The starting design was an 87-residue helical minibinder that sat against the β-strands and N-terminus of a sequence from the preprotein translocase subunit SecA of Bacillaceae. All structures and binding effects described here were computed, not observed in experiments.

Target: MVVTHFVELGNRAIVLSQLRNQLPSVNEQVKIKGRKGKVVNVYTLDGSIHHVEVEFEQVLKPSFSALENKKKKR

Starting binder: SMRNAMYNLIKNKVKEPEFKKEAENYLEDEKEFEEFLSDILDLFFREMARKGESPSISTMINFVESLYRKYGADDAFFLLKVLRRLQ

Binder Asp74 paired backbone to backbone with target Ser17, while its neighbours Ala73 and Asp75 lay along target Gln18 and Leu19. Binder Leu67 and Tyr71 also covered Leu19, and Phe36, Asp39, Ile40 and Leu43 of helix 3 gathered around target Met1. Further polar links joined binder Tyr26, Glu32 and Asp39 to target Gln18, Arg20 and Asn21, respectively.

## Mutant 1: N25E, A73D, D74E, D75T

Binder Asn25 had only grazed target Leu16 and Lys33, but residues 73–75 had followed the target strand from Leu16 to Leu19. Per the model, these substitutions probably lowered affinity, and the starting design remained the current lead. The mutant could not be placed reliably. Changing three consecutive strand-facing residues may have spoiled the backbone pairing.

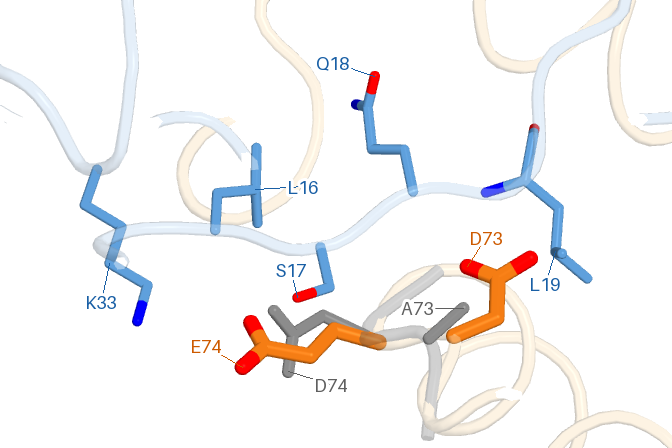
A73D and D74E laid onto the earlier pose, with old side chains gray, new ones orange, and target Leu16 to Leu19 and Lys33 blue. Dashes in these pictures mark polar contacts in a single prediction; the discussion ignores those that don't recur across predictions.

## Mutant 2: Y71R, A76L

Binder Tyr71, in helix 4, had rested on target Val3 and Leu19, while Ala76, in helix 5, scarcely reached Leu19. With both substitutions introduced, the predicted complex was tighter, and this became the current lead.

Arg71 kept the Val3 contact and hydrogen-bonded to the backbone of target Met1. Leu76 packed against Leu19, and binder Asp74 engaged target Ser17 more fully. The larger aliphatic side chain plausibly took over the cover that tyrosine had given Leu19, though neither substitution was tested alone.

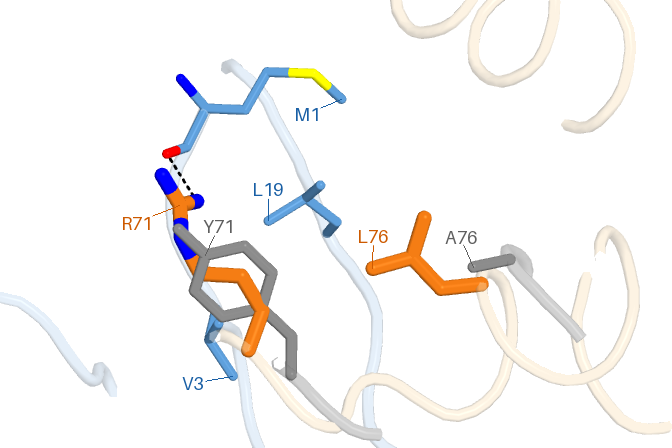
Y71R and A76L beside target Met1, Val3 and Leu19.

## Mutant 3: D75N

Binder Asp75 had lain against target Gln18 and hydrogen-bonded to the backbone of Leu19. The computation placed D75N far above the current lead, and it was carried forward with Y71R and A76L.

Asn75 made the same contacts. Elsewhere, binder Glu24 reached target Lys33 and Gly34, binder Glu28 formed a salt bridge with target Arg20, and binder Leu43 eased off Met1. A neutral amide probably cost less to bury against the strand than a carboxylate, and it can donate hydrogen bonds as well as accept them.

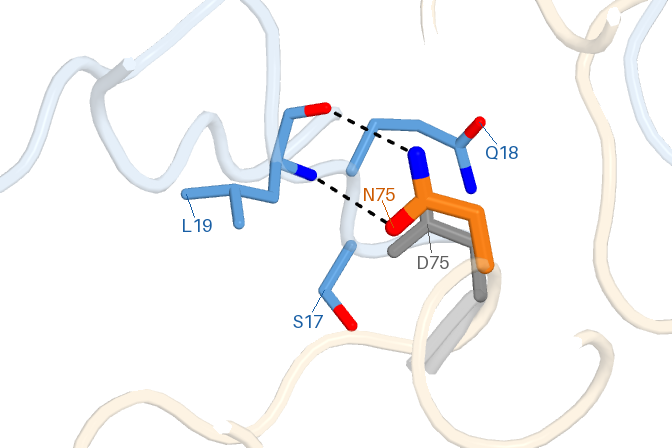
D75N beside target Ser17, Gln18 and Leu19.

## Mutant 4: F36V, L67Y, D74T, N75S

Binder Phe36 had contacted target Met1 and Leu19, Leu67 had brushed Leu19, and Asp74 and Asn75 had held the strand. This mutant's predicted affinity seemed far lower than the current lead's. No dependable pose emerged. Threonine and serine may have been too short to preserve the strand hydrogen bonds, and valine offered less hydrophobic surface than phenylalanine.

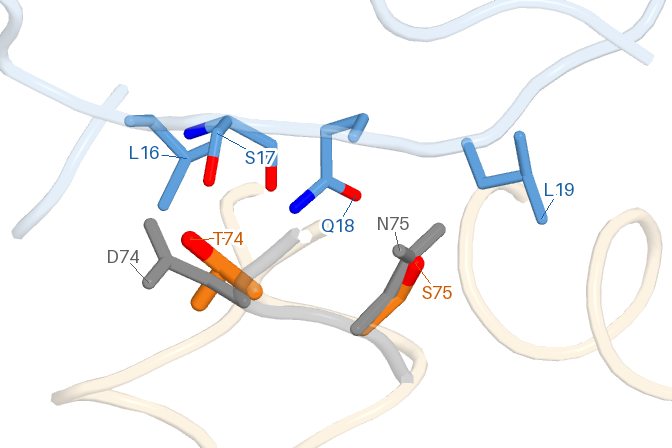
D74T and N75S laid onto the earlier pose, with target Leu16 to Leu19.

## Mutant 5: Y26R, L27F, D74E, L76F

Binder Tyr26 had made a backbone hydrogen bond to target Gln18, and Leu27 had skimmed Leu16 and Gln18. Binder Asp74 had gripped Ser17, and Leu76 had covered Leu19. With these swapped in, the design ended up a much weaker predicted binder. Its placement was uncertain. Both mutants carrying D74E lacked a clear pose, hinting that the extra methylene fitted poorly, though other substitutions accompanied it each time.

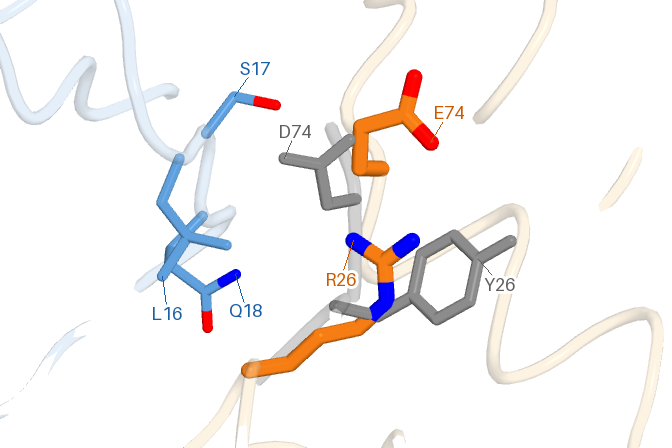
D74E and Y26R laid onto the earlier pose, with target Leu16, Ser17 and Gln18.

## Mutant 6: Y26D, D39W, A73M, L76V

Binder Tyr26 had bonded to target Gln18, Asp39 had contacted Met1 and Asn21, Ala73 had sat against Gln18 and Leu19, and Leu76 against Leu19. According to the model, the set probably reduced affinity.

The binder shifted. Trp39 lay on target Met1 and Leu19, Met73 extended to Val3 and Ser17, and binder Leu27 paired with the backbone of target Lys31. Asp26 and Val76 made only glancing contacts, and binder Glu28 lost its salt bridge. The added bulk may have pushed the binder into a poorer fit.

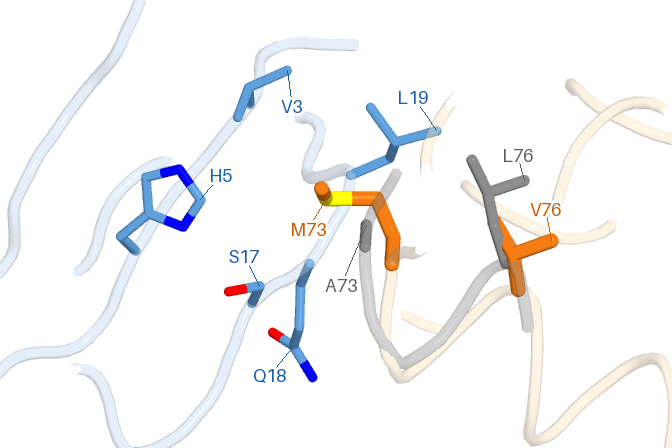
A73M and L76V with target Val3, His5 and Ser17 to Leu19.

## Mutant 7: E24L, R71E

Binder Glu24, in helix 2, had touched target Lys33 and bonded to the Gly34 backbone, while Arg71 had engaged Met1 and Val3. Once these substitutions were made, the modelled complex was far weaker. Leu24 hardly reached Lys33, and Glu71 kept Val3 but lost the Met1 hydrogen bond. Binder Glu28 also lost its salt bridge. Reversing the charge at 71 was a plausible cause, since a carboxylate is a poor partner for valine.

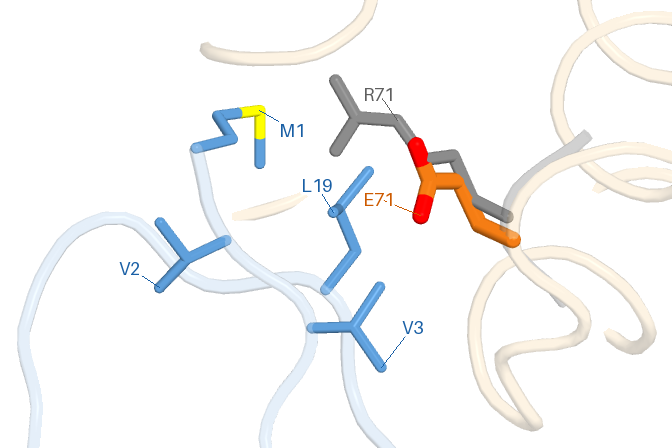
R71E with target Met1, Val2, Val3 and Leu19.

## Mutant 8: E24K, N25E, Y26F, E32D

Binder Glu24 and, faintly, Asn25 had touched target Lys33, Tyr26 had bonded to Gln18, and Glu32 had paired with Arg20. The prediction put this mutant below the current lead. Glu25 gained a backbone pairing with Lys33 and Phe26 settled on target Leu16, but Lys24 had no stable partner and the shorter Asp32 lost the salt bridge. Repulsion between binder Lys24 and target Lys33 may have contributed.

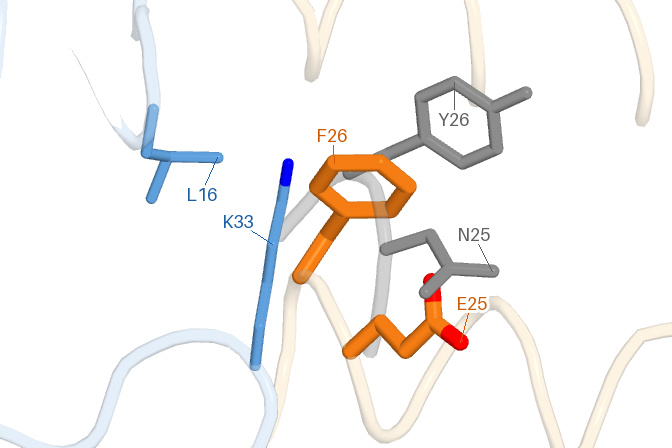
Y26F and N25E with target Leu16 and Lys33.

## Mutant 9: N25D, L27F, E28F, R71H

Binder Asn25 and Leu27 had made only light contacts, and Arg71 had held target Met1 and Val3. Binder Glu28, in a loop, had touched target Phe6 and Arg20, close to the target's own Glu28. Computed affinity appeared much lower than that of the current lead.

Asp25 leaned on target Lys33, Phe27 grazed Gln18, and Phe28 found Phe6 and Val30. His71 lay on Val3 and Leu19 without bonding to Met1. The new hydrophobic contacts apparently did not repay the loss of the long, charged side chains at 28 and 71.

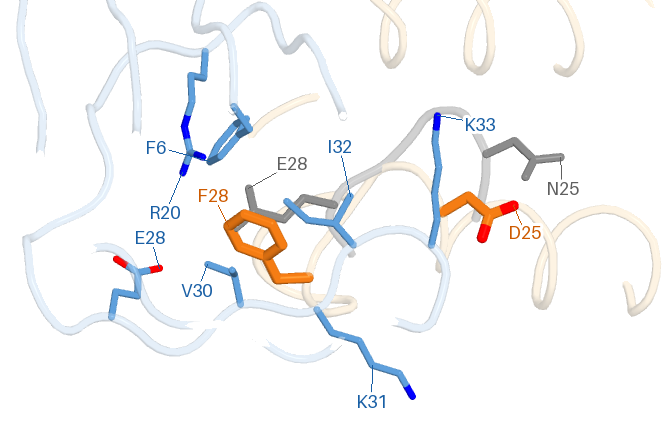
E28F and N25D with target Phe6, Arg20, Glu28 and Val30 to Lys33.

## Mutant 10: E24D, L27A, L67K, L76F

Binder Glu24 had reached target Lys33 and Gly34, Leu27 and Leu67 had skirted the strand, and Leu76 had rested on Leu19. These exchanges left a far weaker binder in the prediction. Asp24 and Ala27 made marginal contacts, Lys67 made no lasting one, and Phe76 stayed on Leu19. A charge and a rigid ring around that leucine may have disturbed the local packing.

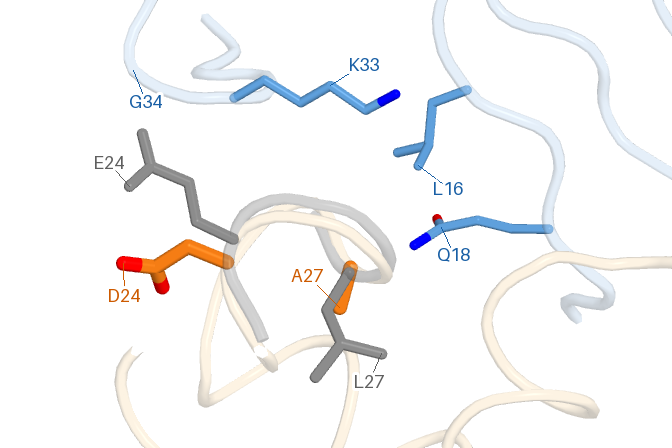
E24D and L27A with target Leu16, Gln18, Lys33 and Gly34.

## Mutant 11: E24K, L27F, E28F, R71H

Binder Glu24 had contacted target Lys33 and Gly34, Leu27 had brushed the strand, Glu28 had paired with Arg20, and Arg71 had bonded to Met1. Per the model, the combination probably cut affinity sharply. Phe27, Phe28 and His71 behaved as in mutant 9, Lys24 scarcely met Lys33, and binder Phe36 withdrew from Met1 and Leu19. The repeated result cast suspicion on the shared substitutions without separating them.

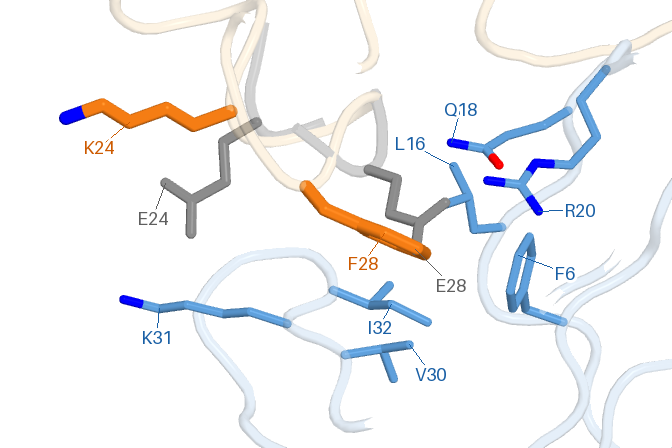
E28F and E24K with target residues including Phe6, Arg20 and Val30.

## Mutant 12: F19M

Binder Phe19, in helix 2, had no persistent target contact. When F19M was introduced, the predicted complex was essentially no different, and the substitution was not kept. Met19 also stayed off the target. Binder Asp74 lost some of its bonding to target Ser17, suggesting that not all of those bonds were needed.

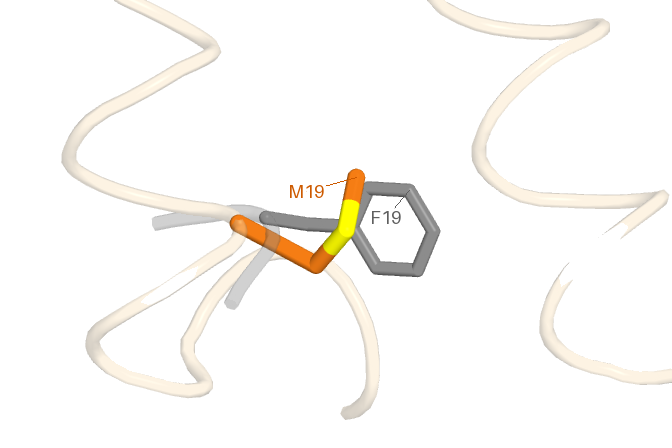
F19M, with no target residue near enough to draw.

## Mutant 13: E16S

Binder Glu16 had occupied a loop outside the interface. The calculation placed E16S about level with the current lead, which was retained. Ser16 found no partner either, so the charge there probably mattered little.

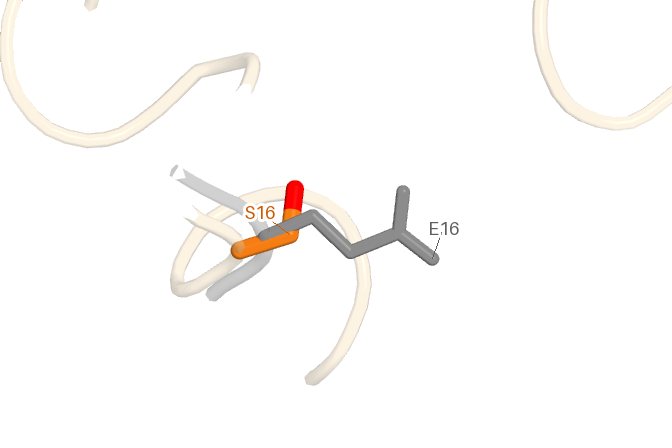
E16S, with no target residue close enough to show.

## Mutant 14: N25W, F36Y, L43H, L76E

Binder Asn25 had lightly touched target Leu16 and Lys33, and Leu43 had grazed Met1. Phe36 had covered Met1 and Leu19, sharing the latter with Leu76. The mutant's modelled affinity looked far lower than the current lead's.

Trp25 lay on Lys33, Tyr36 and Glu76 kept their predecessors' partners, His43 lost contact, and binder Arg71 lost its bond to Met1. Adding three polar groups around one hydrophobic patch may have been too costly, although no single one could be blamed.

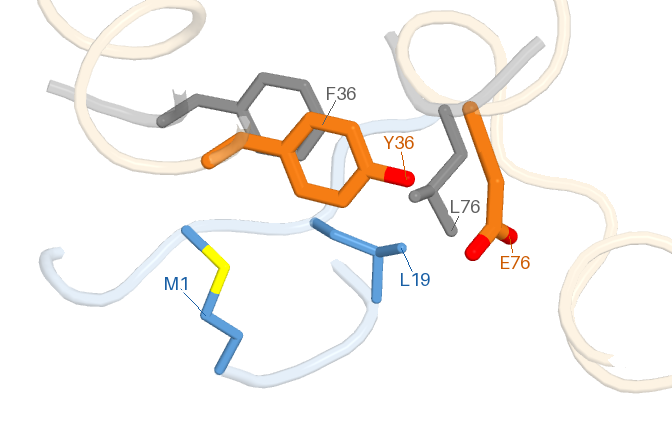
F36Y and L76E with target Met1 and Leu19.

## Mutant 15: E32A

Binder Glu32, in helix 3, had formed a salt bridge with target Arg20. With alanine swapped in, the design was expected to bind much like the current lead, which stayed in place. Ala32 made no stable contact. The bridge seemed dispensable, perhaps because binder Glu28 still paired with Arg20.

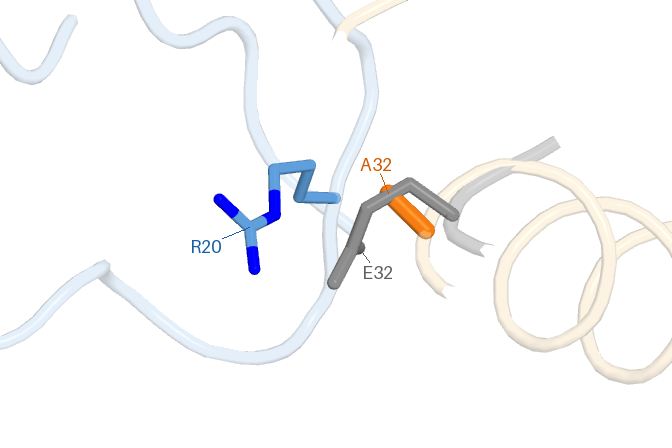
E32A with target Arg20.

## Mutant 16: K31E

Binder Lys31, also in helix 3, had no regular partner on the target. By the model's estimate, K31E probably left affinity unchanged, and it was not adopted. Glu31 likewise stayed free, which presumably explained why the charge reversal was tolerated.

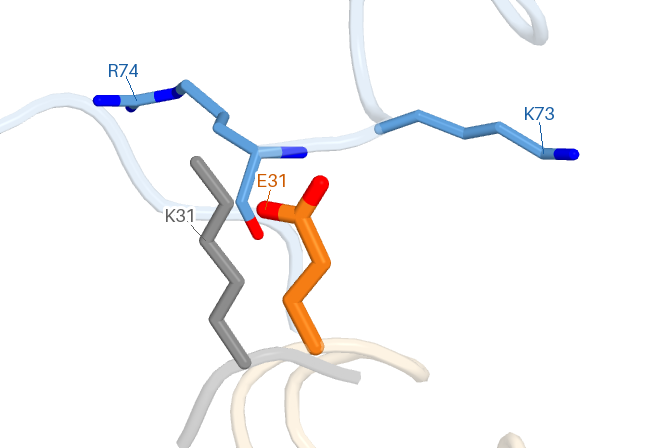
K31E with target Lys73 and Arg74.

## Mutant 17: D39G, L76E

Binder Asp39 had touched target Met1 and hydrogen-bonded to Asn21, while Leu76 had covered Leu19. With both replaced, the computed complex was about as tight, and the current lead stood. Gly39 only brushed Met1, Glu76 still lay on Leu19, and binder Arg71 and Asn75 joined it there. Glutamate's methylenes may have supplied enough packing, which argued against L76E alone explaining mutant 14.

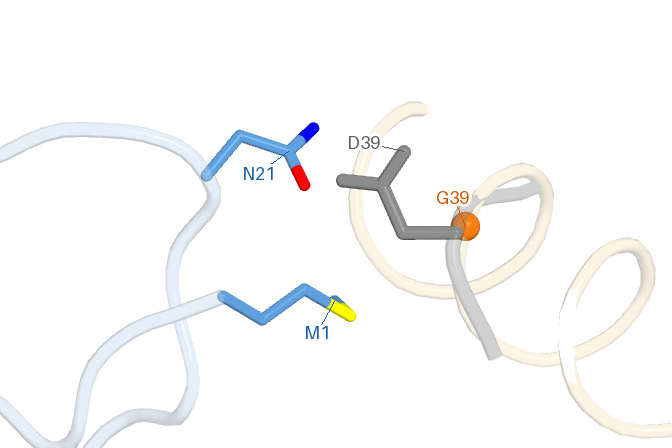
D39G with target Met1 and Asn21.

## Mutant 18: E28D

Binder Glu28 had rested on target Phe6 while pairing with Arg20. The prediction ranked E28D below the current lead. Asp28 kept the salt bridge and added a hydrogen bond to target Gln18, but no longer reached Phe6. Binder Glu24 lost its bond to Gly34, and Phe36 left Leu19. With the charge conserved, the shorter reach was the likely cause.

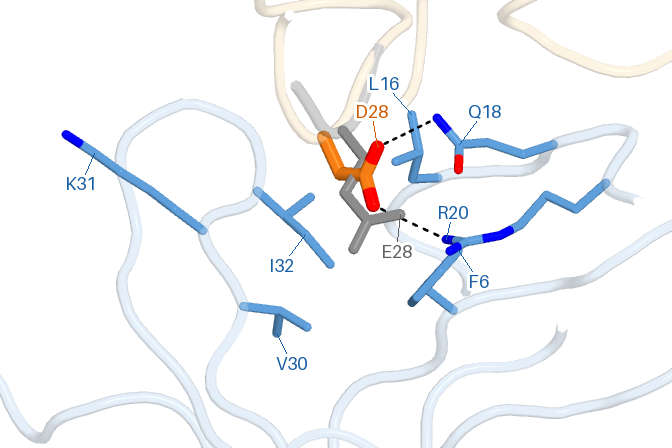
E28D with target residues including Phe6, Gln18 and Arg20.

## Mutant 19: K15S, F19M, L27F, R50K

Binder Lys15, Phe19 and Arg50 had no sustained target contacts, and Leu27 had only skimmed target Leu16 and Gln18. Predicted affinity appeared higher than that of the current lead, and all four substitutions were kept.

Phe27 just reached Gln18, and the other three stayed off the target. Binder Glu28 gave up its Arg20 bridge and packed against target Lys31, Leu43 returned to Met1, and Glu24 let go of Lys33 and Gly34. These contacts did not readily explain the gain.

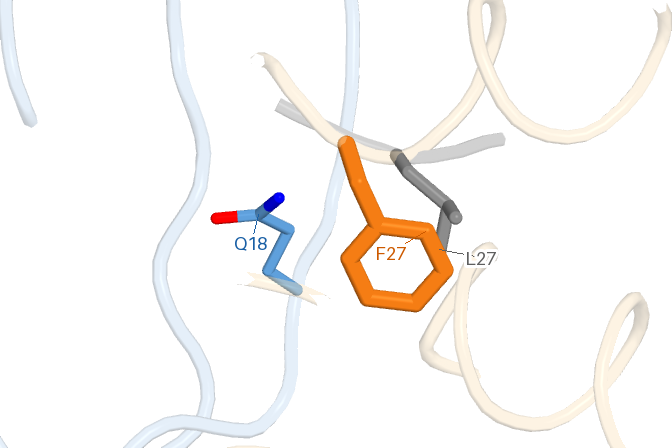
L27F with target Gln18.

## The final design and what the target favored

Mutant 19 was the best overall, carrying K15S, F19M, L27F, R50K, Y71R, D75N and A76L. It was predicted to bind far better than the start, with a confidently modelled interface.

Final binder: SMRNAMYNLIKNKVSEPEMKKEAENYFEDEKEFEEFLSDILDLFFREMAKKGESPSISTMINFVESLYRKRGADNLFFLLKVLRRLQ

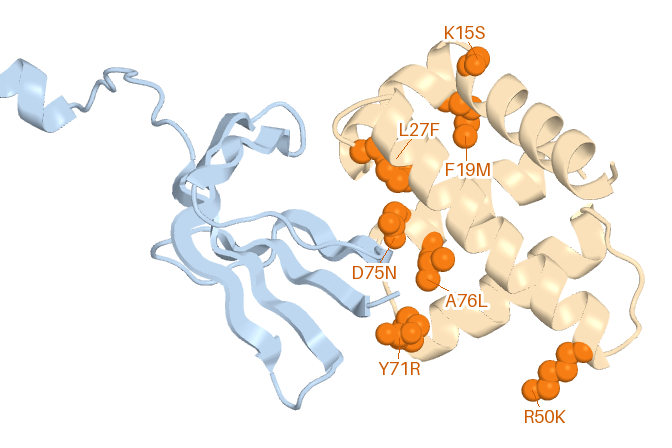
The final complex, with the target pale blue, the binder pale orange, and side chains that differ from the start as orange spheres.

The predictions favored a binder anchored on the target strand from Leu16 to Leu19. The clearest preference was for neutral asparagine over aspartate at binder position 75. Around it, on evidence from combined substitutions, they favored a small Ala73, Asp74 paired with target Ser17, Arg71 over Val3, and a side chain at 76 long enough to cover Leu19, such as leucine. Hydrophobic residues at binder positions 36, 40, 43 and 67 suited the Met1 and Leu19 patch, and position 28 did better with glutamate than aspartate.

Binder positions 16, 19, 31 and 32 tolerated the single substitutions tried. The predictions disfavored combinations that replaced Asp74 or Arg71, enlarged Ala73, put phenylalanine at 28 or 76, or crowded several polar groups around target Met1 and Leu19.